A cysteine, set in a loop between a valine and a proline, is the landmark of this site on an archaeal thioredoxin-like fold domain-containing protein.

Target sequence: MAKLEVFTAEPPCPGCLKLLELADKIKEEYGDRIEVVKHIGPCEEFTKCGITVVPAVVIDEKIKLMGVCPSEKTLKTALWEAGA

Starting nanobody: EVQLVESGGGLVQPGGSLRLSCAASGFSFGVYYMSWVRQAPGKGLEWVATIEPVDGETYYVDSVKGRFTISRDNAKKSLYLQMNSLRAEDTAVYYCARGAVIAASGHGGDAFDHRGQGTLVTVSS

Backbone model:
């Protein structure tokens, strides 16, 4: 089971909204193979993960994508590399 | 550890061409957006181009569209910038960076968590 963490501003920008929608779509498709955690607005996890710009994605505390909502194919490839 | 090493900079005449390379190691290159950023003398950092890792979609600052081409080779963990029709205003230190900055600056700091030491491009008669 891979952990997908998404980070957005509050209120979410257009790119952040795309990421939240993508995360929901991916959770629906993957079910129990992934855990999705949403961090909307600044919190301690931003600092712990080194998130300096949103939208951002962290997978299993290893793969970090910042500054863009990734394409669905990119996100799925990253999840596959994490073992999902 | 993440390493990014740029090369290919030099002195070139206006209208000339140059190809920059970036060797990446220490991370899953094939799933990261990669970018070129540059810093002209006495100026701040300017985003130049970004390339999507899987589908290869590319994005450019308006001032370089039609002249510069970003590309990548995931098997070689390498990023490239082909620069054609070079102008004096392209003179800068060019950095290979992990990440993308396509969103407006109102969302915080830099998207780039790692960048190399840079390679100098000088466009002069």

All structures and outcomes here are computed: a predicted interface decides each comparison, with no experiment behind it. Numbering is sequential along each chain and follows no antibody scheme. Each candidate makes swaps in the binding loops (CDRs) of the baseline, the best nanobody so far.

## Candidate 1

What follows from A to H at position 103 and A to G at position 104, in CDR3?

Result: The modelled interface improves, and this becomes the baseline. The starting nanobody cannot be placed reliably on the target. Neither new residue holds a steady contact, so the contacts leave the gain unexplained.

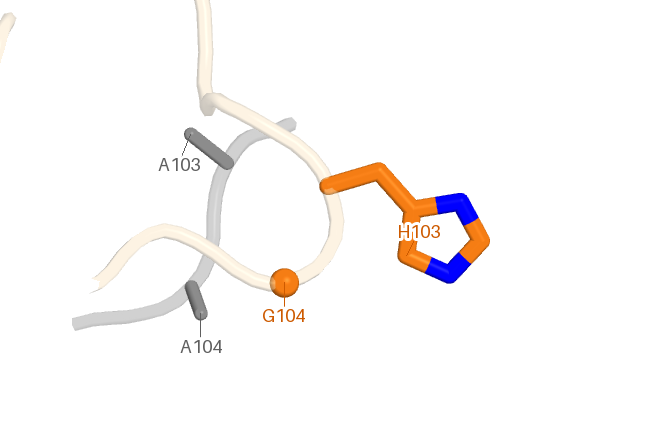
A to H at 103 and A to G at 104, with the old binder overlaid on the new pose: old side chains are gray, new ones orange and target residues blue, though none is near enough to appear here. Each close-up shows one of several predicted models, with close polar atoms joined by dashes; the text goes by what most predictions agree on, which may be fewer bonds.

## Candidate 2

How do E to S at position 52 (CDR2) and D to K at position 110 (CDR3) fare?

Result: Predicted affinity falls sharply, and the baseline stays. Binder E52 hydrogen-bonds to target S71, while D110 grazes target T52 and V53. The candidate has no reliable placement. Serine may be too short to reach S71, though the charge reversal could also matter.

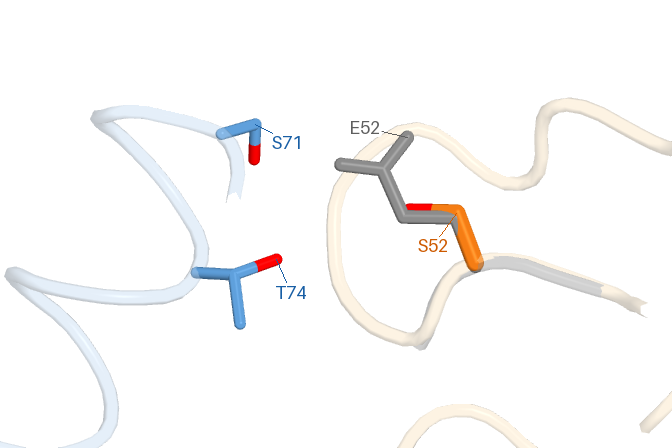
E to S at 52, overlaid on the baseline pose beside target S71 and T74.

## Candidate 3

What about V to N at position 31, I to V at position 102 and H to L at position 107?

Result: The candidate is predicted to bind far worse and is dropped. In CDR1, V31 rests against target I63, T77 and A78, whereas CDR3's I102 and H107 only brush the target. No clear binding mode remains, perhaps because polar asparagine suits that largely nonpolar patch poorly.

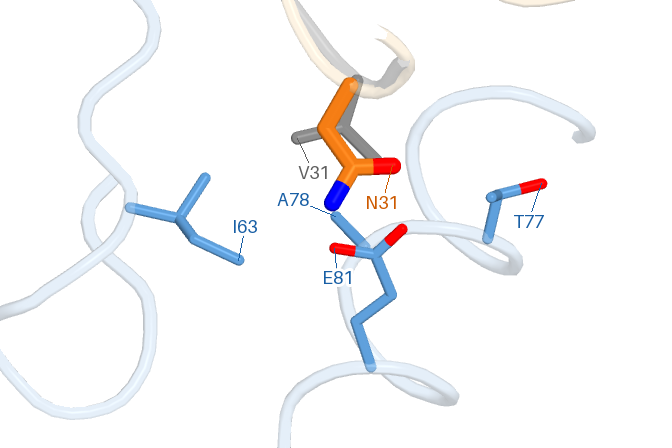
V to N at 31, overlaid on the baseline pose near target I63, T77 and A78.

## Candidate 4

What comes of G to H at position 30 and E to D at position 52?

Result: Predicted affinity rises, and both swaps are kept. Binder G30 has no stable contact, but H30 hydrogen-bonds to target E81. The shorter D52 keeps the bond to target S71 and adds T74. Elsewhere, binder Y32 gains a bond to the target's K62 backbone and H103 meets target P55, while D55 loses its salt bridge to target K73. The new contacts plausibly outweigh that loss, though neither swap can be credited alone.

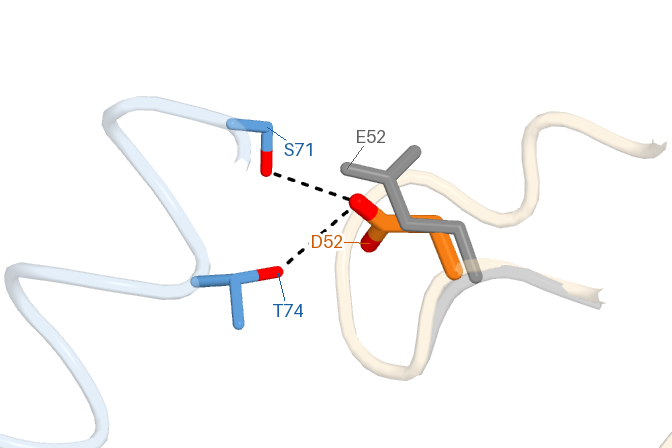
E to D at 52, with target S71 and T74.

## Candidate 5

What happens with S to R at position 28 and V to P at position 54?

Result: The modelled interface deteriorates badly, so the baseline stands. Binder S28 hydrogen-bonds to target E81, and V54 lies against K73, T74 and T77 of a target helix. The candidate finds no dependable pose. Proline may distort CDR2, or arginine may fit poorly in serine's place.

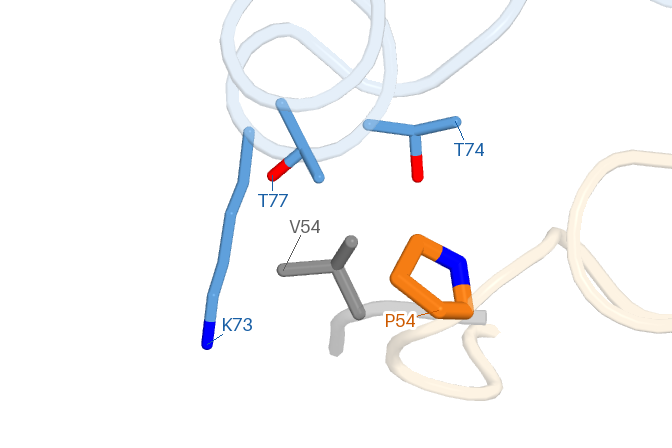
V to P at 54, with target K73, T74 and T77.

## Candidate 6

How do V to I at position 54 and D to N at position 55 compare with the baseline?

Result: Predicted affinity is much lower, and neither swap is kept. Binder V54 sits on the target helix while D55 skims target S71 and K73; after the swaps, placement is uncertain. Isoleucine could crowd the helix, or losing a negative charge near K73 could weaken attraction.

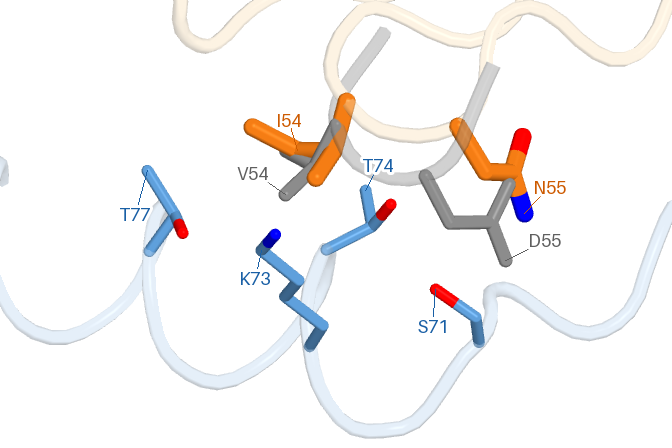
V to I at 54 and D to N at 55, with target S71, K73, T74 and T77.

## Candidate 7

Within CDR1, what do S to R at position 28 and Y to L at position 32 do?

Result: This candidate is predicted to bind far more weakly and is set aside. In the baseline, S28 bonds to target E81, while Y32 covers target I63 and L65 and hydrogen-bonds to the K62 backbone. No trustworthy pose survives. Leucine lacks tyrosine's ring and hydroxyl, a possible cause alongside the arginine.

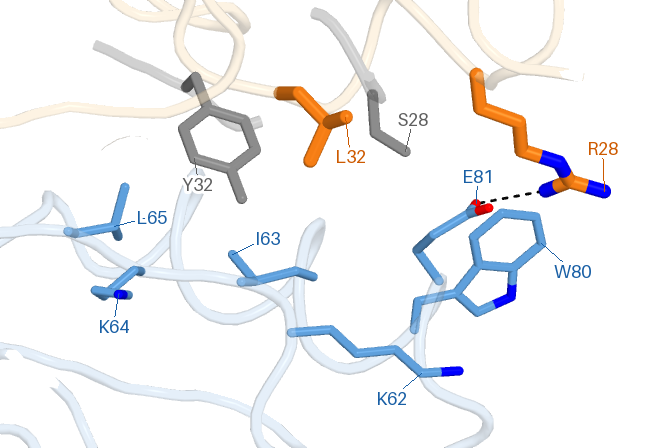
Y to L at 32 and S to R at 28, with target K62, I63, L65 and E81.

## Candidate 8

Where do D to N at position 55 and H to A at position 107 lead?

Result: Predicted affinity falls steeply, leaving the baseline unchanged. Binder D55 only grazes target S71 and K73, and H107 has no lasting contact, yet the candidate cannot be placed reliably. The contacts do not explain this. Candidate 6 shares N55, hinting that the negative charge matters.

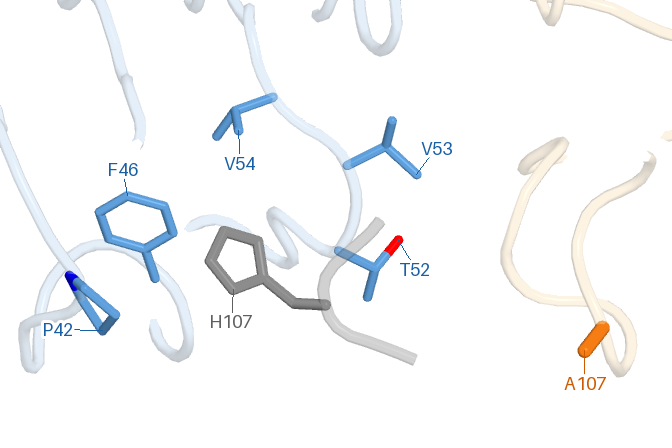
H to A at 107, overlaid on the baseline pose near target F46, T52 and V53.

## Candidate 9

What is the effect of G to Y at position 104, G to A at position 108 and G to E at position 109?

Result: The nanobody is predicted to bind more tightly, and all three swaps join the baseline. Binder G104 makes a backbone hydrogen bond with target G67; Y104 instead packs against target V53 and G67. Binder positions 108 and 109 lose faint contacts around target T52, while H103 gains target G15. The ring's packing may help, as may a stiffer loop with fewer glycines.

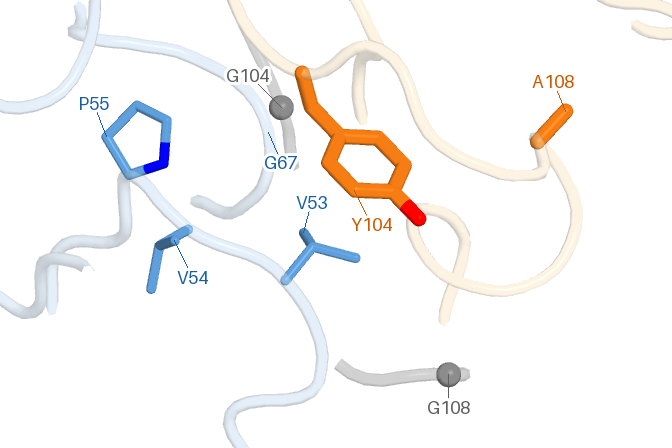
G to Y at 104 and G to A at 108, with target V53, V54, P55 and G67.

## Candidate 10

How does the baseline respond to V to D at position 31, Y to E at position 32 and V to S at position 54?

Result: The modelled interface deteriorates severely, and the swaps are discarded. Binder V31, Y32 and V54 together cover target I63, L65 and the helix around T77. Their replacements yield no credible pose, probably because burying acids is costly and serine offers little packing surface.

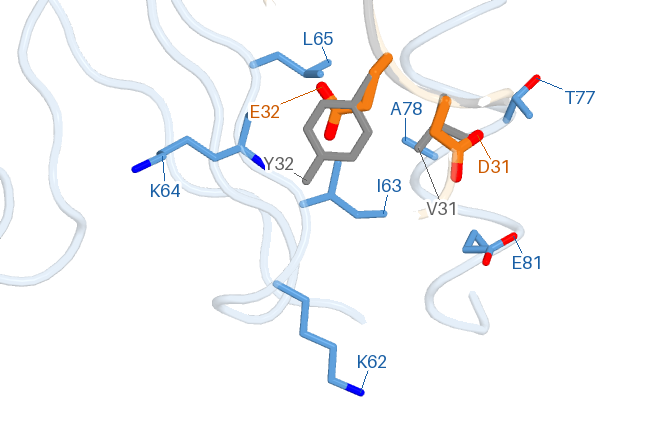
Y to E at 32 and V to D at 31, overlaid on the baseline pose near target I63, L65, T77 and A78.

## Candidate 11

What do S to R at position 28 and H to T at position 103 bring?

Result: Predicted affinity is far lower, so the baseline holds. Binder H103 nestles among target G15, P55, V68 and C69, hydrogen-bonding to the G67 and C69 backbones. T103 keeps none of this, and neighbouring Y104 loses its packing. Binder R28 still bonds to target E81, now at its backbone, and H30 gains packing there. The damage therefore seems to centre on position 103, though that swap is not isolated.

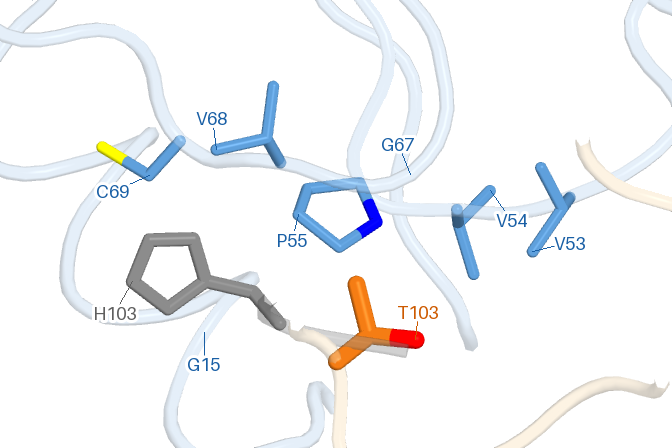
H to T at 103, with target G15, P55, G67, V68 and C69.

## Candidate 12

What if CDR3 takes H to G at position 103 and Y to P at position 104?

Result: The candidate is predicted to bind much worse and is not kept. The contacts of both rings disappear with nothing steady in their place, and binder I102 loses its backbone bond to target G67. The rings may help hold CDR3 against the target's backbone.

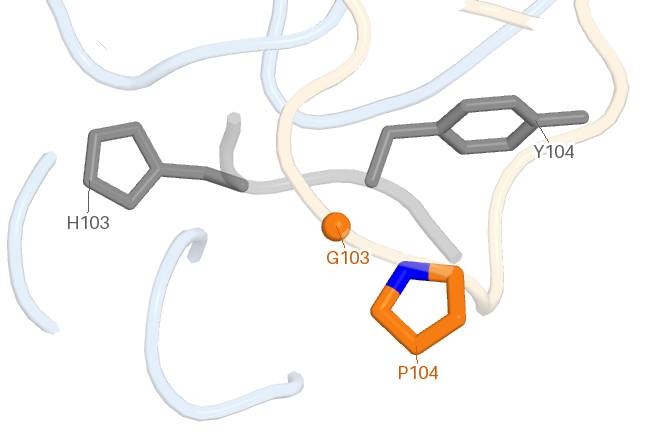
H to G at 103 and Y to P at 104, with the old binder overlaid on the new pose and no target residue within range.

## Candidate 13

How do Y to L at position 33 and D to L at position 52 turn out?

Result: Predicted affinity falls a long way, and the baseline remains. Binder Y33 lies against target V68, P70 and T74 and bonds to the S71 backbone, while D52 bonds to target S71 and T74. Leucine side chains cannot hydrogen-bond, which may be why no convincing pose emerges.

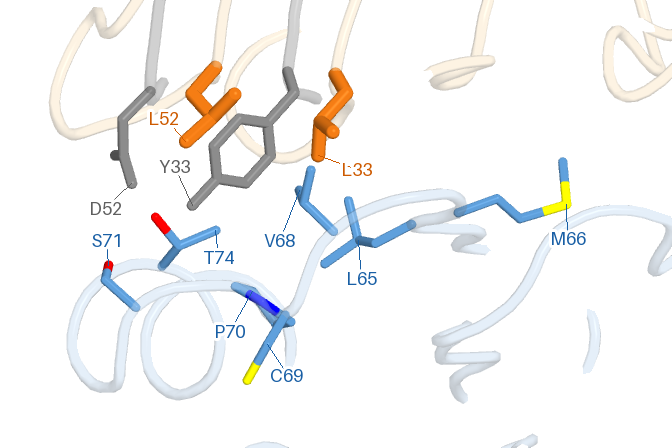
Y to L at 33 and D to L at 52, with target V68, P70, S71 and T74.

## Candidate 14

What follows D to H at position 52 together with H to I at position 103?

Result: The modelled interface deteriorates greatly, and both swaps are dropped. Binder D52 and H103 grip the target around S71 and C69 respectively; without them the placement is unresolved. Histidine may be too bulky at 52, and isoleucine lacks a polar ring at 103.

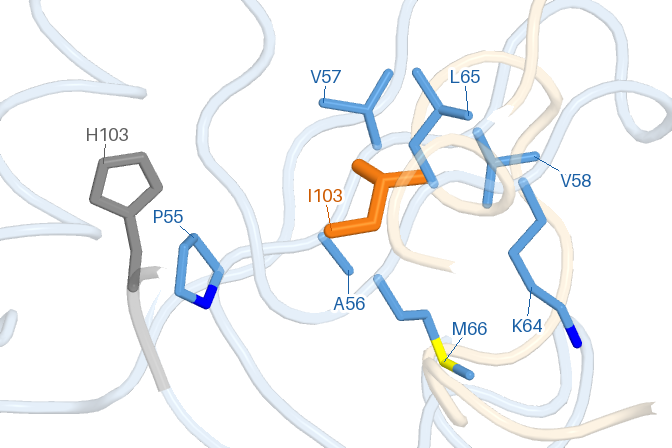
H to I at 103, overlaid on the baseline pose near target P55, L65 and M66.

## Candidate 15

What about P to Q at position 53 and I to S at position 102?

Result: The nanobody is predicted to bind much more weakly, so the baseline is retained. Binder P53 touches target T74, and I102 leans on target V68 while pairing backbones with G67. The candidate has no settled pose, possibly through lost CDR2 rigidity or lost nonpolar packing.

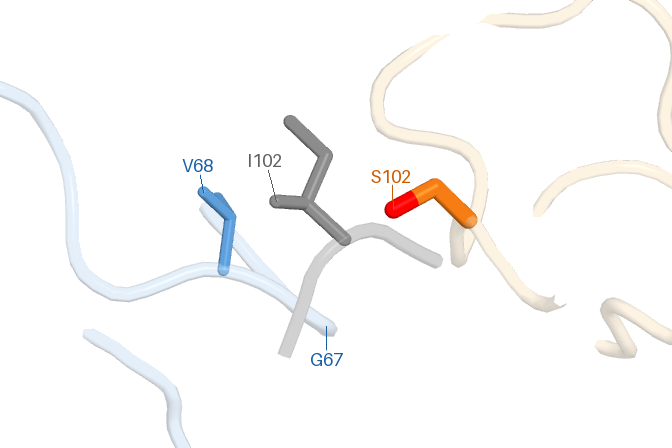
I to S at 102, overlaid on the baseline pose beside target G67 and V68.

## Candidate 16

How do A to P at position 100 and H to I at position 103 fare?

Result: Predicted affinity is sharply lower, and neither swap carries forward. Binder A100 and H103 both meet target V68, with H103 also bonding to the nearby target backbone. No reliable arrangement replaces this. Proline may bend CDR3, but every candidate that removes H103 does poorly, suggesting a shared cause.

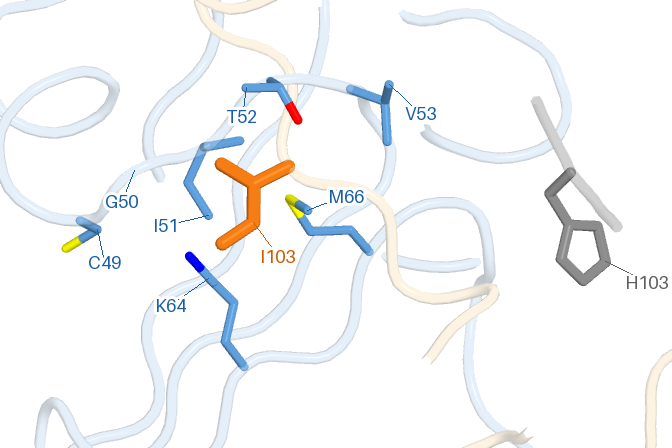
H to I at 103, overlaid on the baseline pose near target T52, V53 and M66.

## The final design

Candidate 9 is the best overall and is predicted to bind far better than the start, with moderate confidence in its modelled interface. Its changed residues are H30, D52, H103, Y104, A108 and E109.

Final sequence: EVQLVESGGGLVQPGGSLRLSCAASGFSFHVYYMSWVRQAPGKGLEWVATIDPVDGETYYVDSVKGRFTISRDNAKKSLYLQMNSLRAEDTAVYYCARGAVIHYSGHAEDAFDHRGQGTLVTVSS

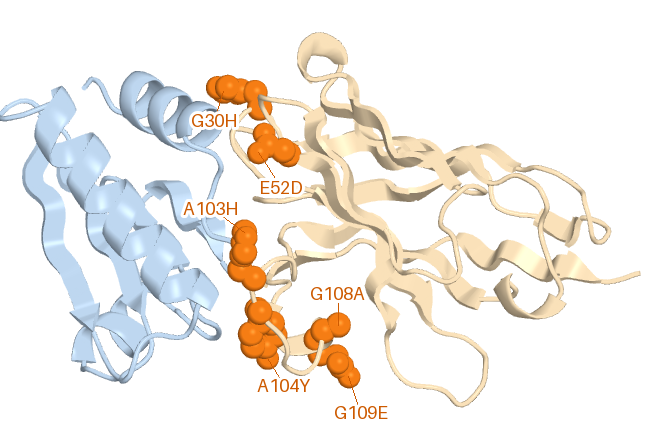
The whole final complex, with the target pale blue, the binder pale orange and side chains that differ from the start as orange spheres.

## What this target wants

Because swaps always come in groups, preferences at single positions are inferences. In CDR1, the predictions favor hydrogen-bonding S28 and H30 facing target E81, nonpolar V31 against target I63 and A78, and tyrosines at 32 and 33 that both pack and bond to the target's backbone.

In CDR2, they favor a short acid at 52 for target S71 and T74, compact P53 and V54 on the target helix, and perhaps a negative charge at 55.

In CDR3, they favor nonpolar A100 and I102 on target V68, backbone pairing with target G67, histidine at 103 beside target P55 and C69, and an aromatic ring at 104 against target V53.

They disfavor polar or charged replacements at binder positions 31 and 32, leucine in place of the CDR1 tyrosines, new prolines in the contact loops, loss of H103, and possibly arginine at 28.